User: Bacterial dTTP/UTP pyrophosphatase presents a site where basic and acidic side chains mingle with exposed backbone and small greasy patches. An antibody Fv has to repay the cost of stripping water from all those polar groups.

Target: MSTLEDPTSLVLASASPRRRDLLSQLGLRFHVAAADLDETPLRGEAADTYVLRLARAKAHAVAERFPEAWVLAADTTVALGPELLGKPADPGEARHMLRRLSGQTHAVYTGVALAGRAEAATVVRTGVTFRTLSDGEIDWYVGTGEPLDKAGAYAVQGRGGFLVASLDGSPTNVIGLPLGETLELLKRSGMRLPWSAP

Starting Fv: VH: EVKLQQSGAELVKPGASVKLSCTASGFGKSESTYHWVKQRPGQGLEWIGRIDLYDNDIKYDPKFQGKATITVDMYSNIAYLRLTSLTSEDTAVYYCGRENDETAKLLWGAGTTVTVSS VL: DIELTQSPSSVPVTLGESVSISCRSSTSLEDSNGNVELYWFLQRPGQSPQLLIYYVSNRASGVSDRFSGSGSGTDFTLRISRVEAGDFGVYYCLQMTYLPLTFGSGTKLEIK

How are swaps judged here?

Model: Each candidate is compared with the incumbent, the best design so far. All structures and binding outcomes are computed, and none is measured. Numbering runs sequentially along each chain, and binder residues are marked VH or VL.

User: What does VH Y54→L do in CDR-H2?

Model: Predicted binding is weaker. The tyrosine lies against target R18 and K150, while its backbone hydrogen-bonds to target D149 and K150. Leucine keeps only the packing with K150. A broad ring probably suits these long basic side chains better.

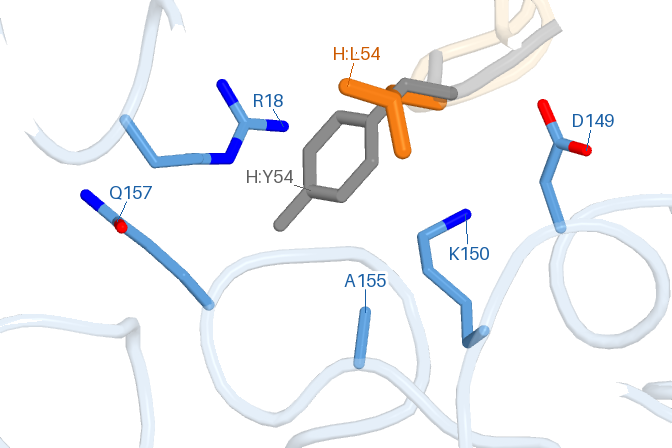
VH Y54→L near target R18, D149 and K150, with the old side chain gray, the new one orange and target residues blue. Each close-up shows one of several predicted models, with close polar atoms joined by dashes; the description keeps to bonds found in a majority of the models.

User: And VH D101→E in CDR-H3?

Model: Predicted binding is about the same. Either acid forms a salt bridge with target R18, rests against target P17 and pairs backbone to backbone with target S16. The extra methylene seems to be tolerated.

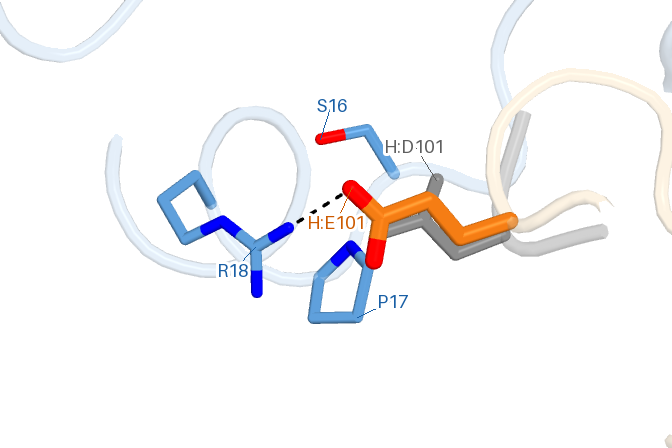
VH D101→E beside target S16, P17 and R18.

User: How about VH E31→Y in CDR-H1?

Model: It leaves predicted binding essentially unchanged. Glutamate only grazes target K87. Tyrosine hydrogen-bonds to that residue through its backbone, and the ring finds no partner.

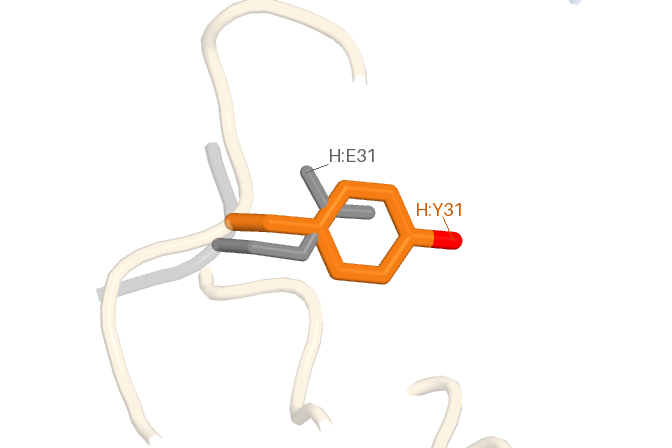
VH E31→Y, with no target residue close enough to draw.

User: Suppose VH E102→D comes with VL L99→F.

Model: This candidate has weaker predicted binding. VH E102 forms salt bridges with target R19 and K58 and hydrogen bonds with target S14 and A15. Aspartate keeps these, but loses packing with S14 and K58, touches target S16, and has target D75 as well as E39 nearby, a possible source of repulsion. VL 99, in CDR-L3, makes no lasting contact either way. Contacts also shift in CDR-H1 and CDR-L1, so the pair alone cannot assign blame.

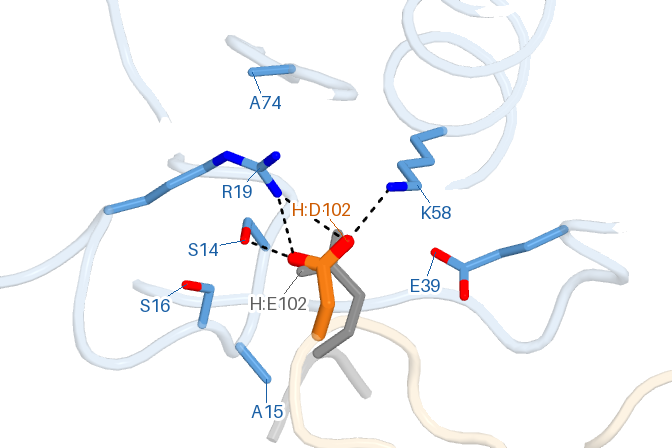
VH E102→D among target S14, A15, R19, E39 and K58.

User: What about VH E102→F by itself?

Model: Predicted binding is far weaker, and no reliable pose emerges. With no new contacts to read, the likely explanation is that a bulky, uncharged ring cannot replace a carboxylate between target R19 and K58.

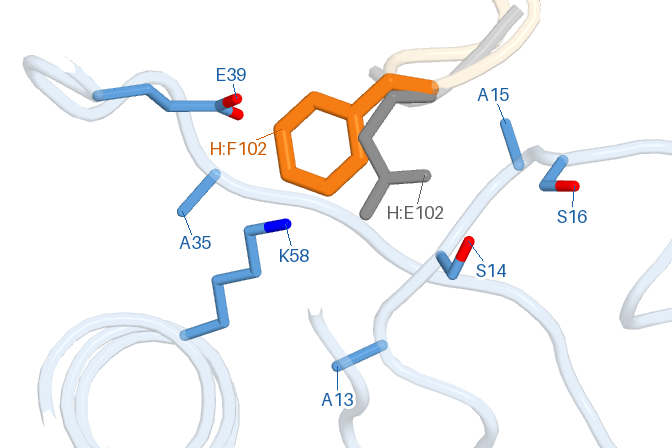
VH E102→F near target S14, A15, E39 and K58.

User: Take VH G28→D together with VL Y55→E.

Model: The pair gives far weaker predicted binding, with no trustworthy placement. In the incumbent, VH G28 just brushes target K87, while VL Y55 in CDR-L2 hydrogen-bonds to target R20 and covers target V32. Losing glycine's flexibility or tyrosine's ring could each be responsible.

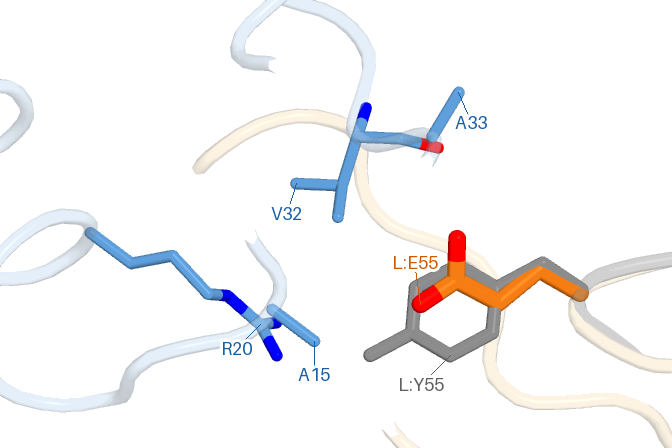
VL Y55→E, overlaid on the incumbent's pose, near target R20, V32 and A33.

User: How does the framework swap VL Y54→F fare?

Model: Predicted binding holds level. The hydroxyl's hydrogen bond to the backbone of target A34 gives way to ring packing against that residue, and VH Y54 gains a hydrogen bond to target Q157. The hydroxyl appears dispensable here.

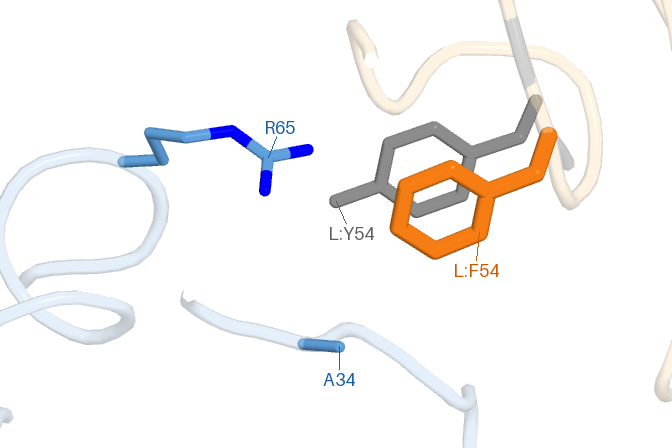
VL Y54→F with target A34 and R65.

User: And VL N33→G in CDR-L1?

Model: There is no real change in predicted binding. Asparagine hydrogen-bonds to target S24 and leans on target F30, whereas glycine only skims target R29 and F30. Those contacts may be worth little, since water can also satisfy an amide.

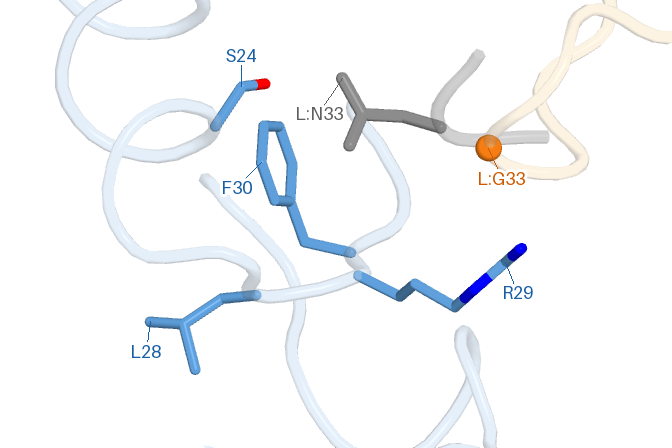
VL N33→G near target S24, R29 and F30.

User: What happens with VH K29→R in CDR-H1?

Model: Predicted binding is stronger, making this the new incumbent. Lysine already has a salt bridge with target D75 and hydrogen bonds to target Y50, T76 and K87. Arginine keeps them, adds a salt bridge with target E39 and packs against Y50. Its broad guanidinium group probably spans the acids better. The like-charge contact between VH E102 and target E39 also disappears, though VH Y54 loses its bond to target D149.

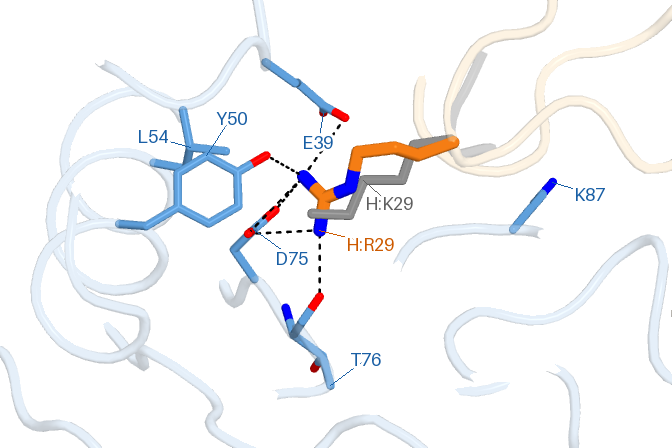
VH K29→R among target E39, Y50, D75, T76 and K87.

User: On that background, what about VH E102→T with VL S61→R?

Model: Predicted binding becomes far weaker, and the complex cannot be placed with confidence. Threonine lacks the charge that engages target R19 and K58, while arginine replaces a small CDR-L2 serine lying against target D36. Losing the acid fits the phenylalanine result, but the arginine may contribute too.

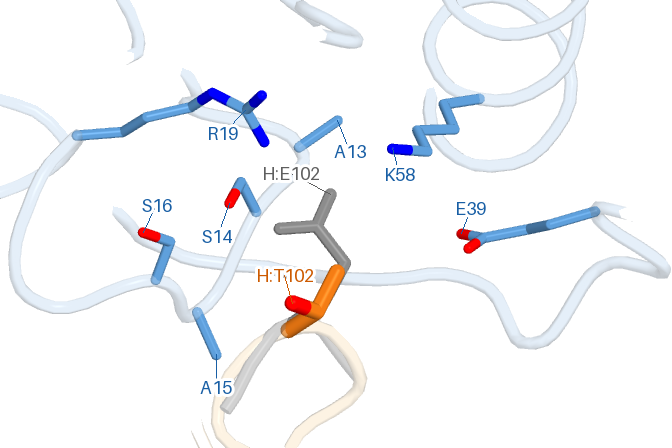
VH E102→T, overlaid on the incumbent's pose, near target S14, R19 and K58.

User: And VH E31→M combined with VL Y54→F?

Model: Weaker binding is predicted. Methionine keeps glutamate's faint touch on target K87 but loses that on target D149, and VH S32 loses its hydrogen bond to D149. The phenylalanine again trades a hydrogen bond for packing at target A34. Its earlier neutrality casts suspicion on methionine, but the background differs and tyrosine was tolerated at VH 31, so the cause stays unclear.

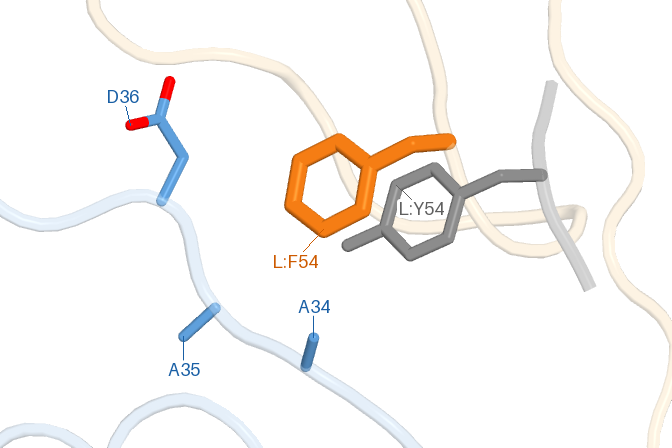
VL Y54→F beside target A34, A35 and D36.

User: Does VH N56→S in CDR-H2 matter?

Model: Predicted binding stays much as it is. Although this asparagine reaches the backbone of target T144 in the starting design, it has no persistent contact in the incumbent, and neither does serine. VH Y75 gains contacts with target V142 and L148, while VH S32 and VL S61 lose theirs.

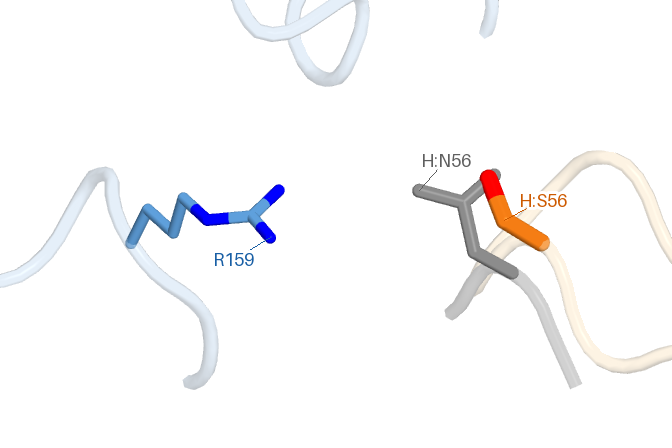
VH N56→S near target R159.

User: What of VH Y54→E plus VL Y55→S?

Model: Far weaker binding is predicted, with no dependable pose. The swaps remove the rings lying against target R18 and K150 on one side and target V32 on the other. An acid near basic residues might look attractive, but it does not rescue this pair, whose separate effects are unknown.

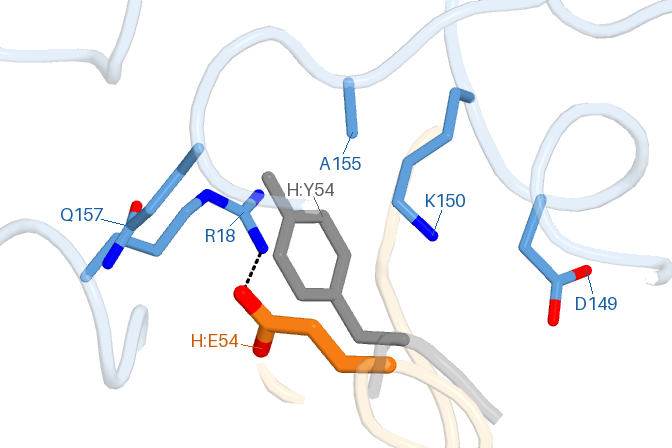
VH Y54→E near target R18, D149 and K150.

User: How about VL N35→V in CDR-L1?

Model: It makes predicted binding stronger and becomes the incumbent. Asparagine hydrogen-bonds to target H31 and the backbone of target F30 and V32. Valine gives up those bonds and nestles against F30 and V32, plausibly covering a greasy patch at a lower desolvation cost. Other contacts come and go, with new salt bridges from VH E31 to target R18 and VL E30 to target R29, so the gain may not be purely local.

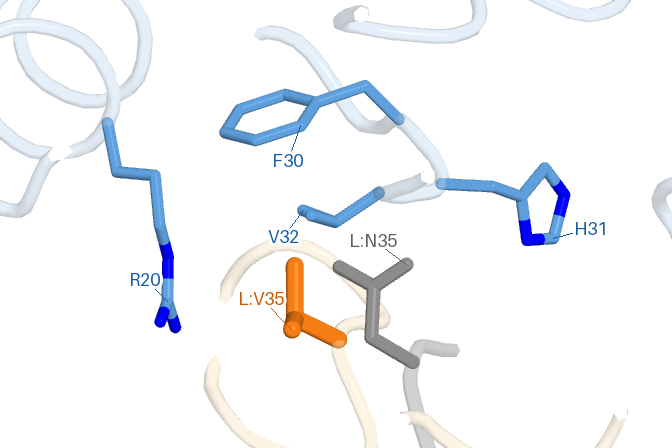
VL N35→V with target F30, H31 and V32.

User: What does VL L99→F do alone?

Model: Predicted binding is effectively unchanged. Neither side chain keeps hold of the target, although VL Y54 gains packing with target A34. This suggests that VH E102→D caused the earlier pair's loss, albeit on a different background.

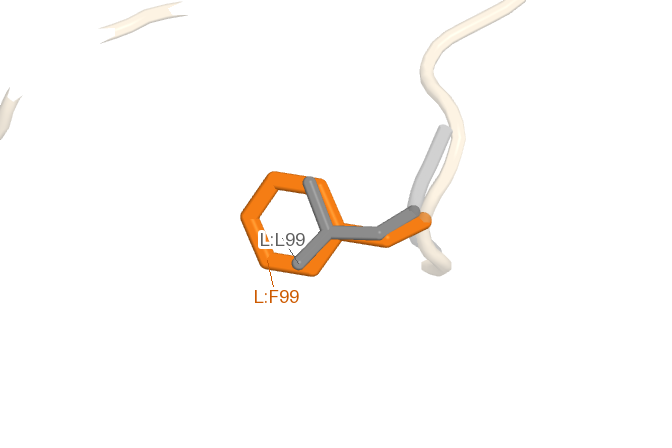
VL L99→F, with no target residue near enough to show.

User: And VH N100→D with VL S57→P?

Model: Together they give stronger predicted binding, and both are carried forward. In CDR-L2, proline touches target L4, where serine had no stable contact. VH 100, in CDR-H3, makes no steady contact before or after. Elsewhere, VH G28 gains a hydrogen bond to target K87, VL N33 gains one to target S24, and VH K105 packs against target D36. Proline may add hydrophobic contact or stiffen its loop, but neither swap can take the credit alone.

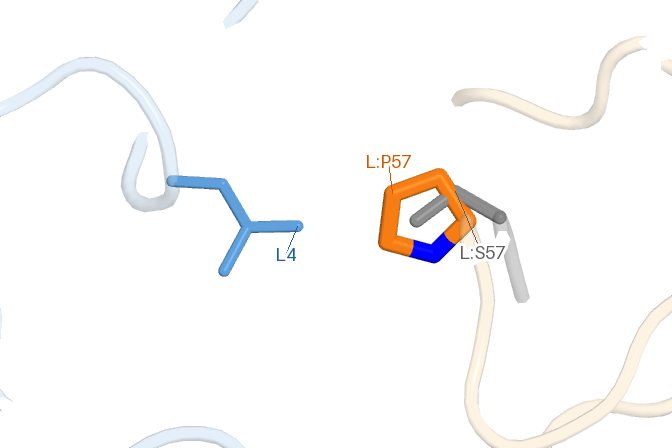
VL S57→P beside target L4.

User: Which design comes out on top?

Model: The one carrying VH K29→R, VH N100→D, VL N35→V and VL S57→P. Its predicted binding is far stronger than the starting design's, and its modelled interface is confident.

Final Fv: VH: EVKLQQSGAELVKPGASVKLSCTASGFGRSESTYHWVKQRPGQGLEWIGRIDLYDNDIKYDPKFQGKATITVDMYSNIAYLRLTSLTSEDTAVYYCGREDDETAKLLWGAGTTVTVSS VL: DIELTQSPSSVPVTLGESVSISCRSSTSLEDSNGVVELYWFLQRPGQSPQLLIYYVPNRASGVSDRFSGSGSGTDFTLRISRVEAGDFGVYYCLQMTYLPLTFGSGTKLEIK

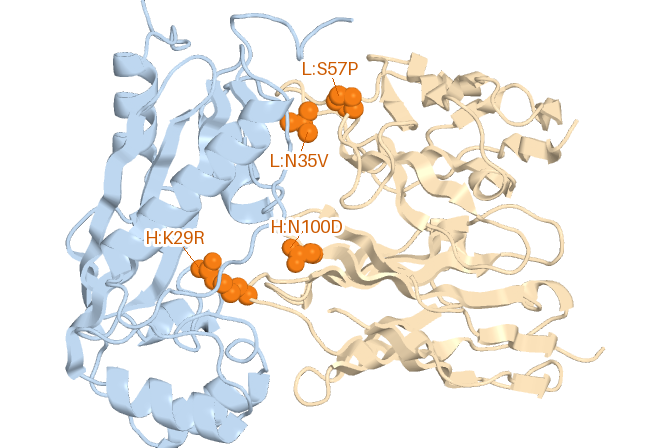
The whole final complex, with the target pale blue, the binder pale orange and side chains that differ from the start as orange spheres.

User: So what does this target want from a binder?

Model: The predictions favor matched charges at the core: glutamate at VH 102 for target R19 and K58, arginine at VH 29 for target E39 and D75, and either acid at VH 101 for target R18. Around them, they favor tyrosine at VH 54 against target R18 and K150, and valine at VL 35 against target F30 and V32. VL P57 and VH D100 are supported only as a pair, and the case for keeping VL Y55 also rests on paired swaps. VL 33, VL 99 and VH 56 tolerate the swaps tried.

The predictions argue against removing or shortening the acid at VH 102, giving up the tyrosines at VH 54 and VL 55, or assuming that an added charge will help simply because the site is charged.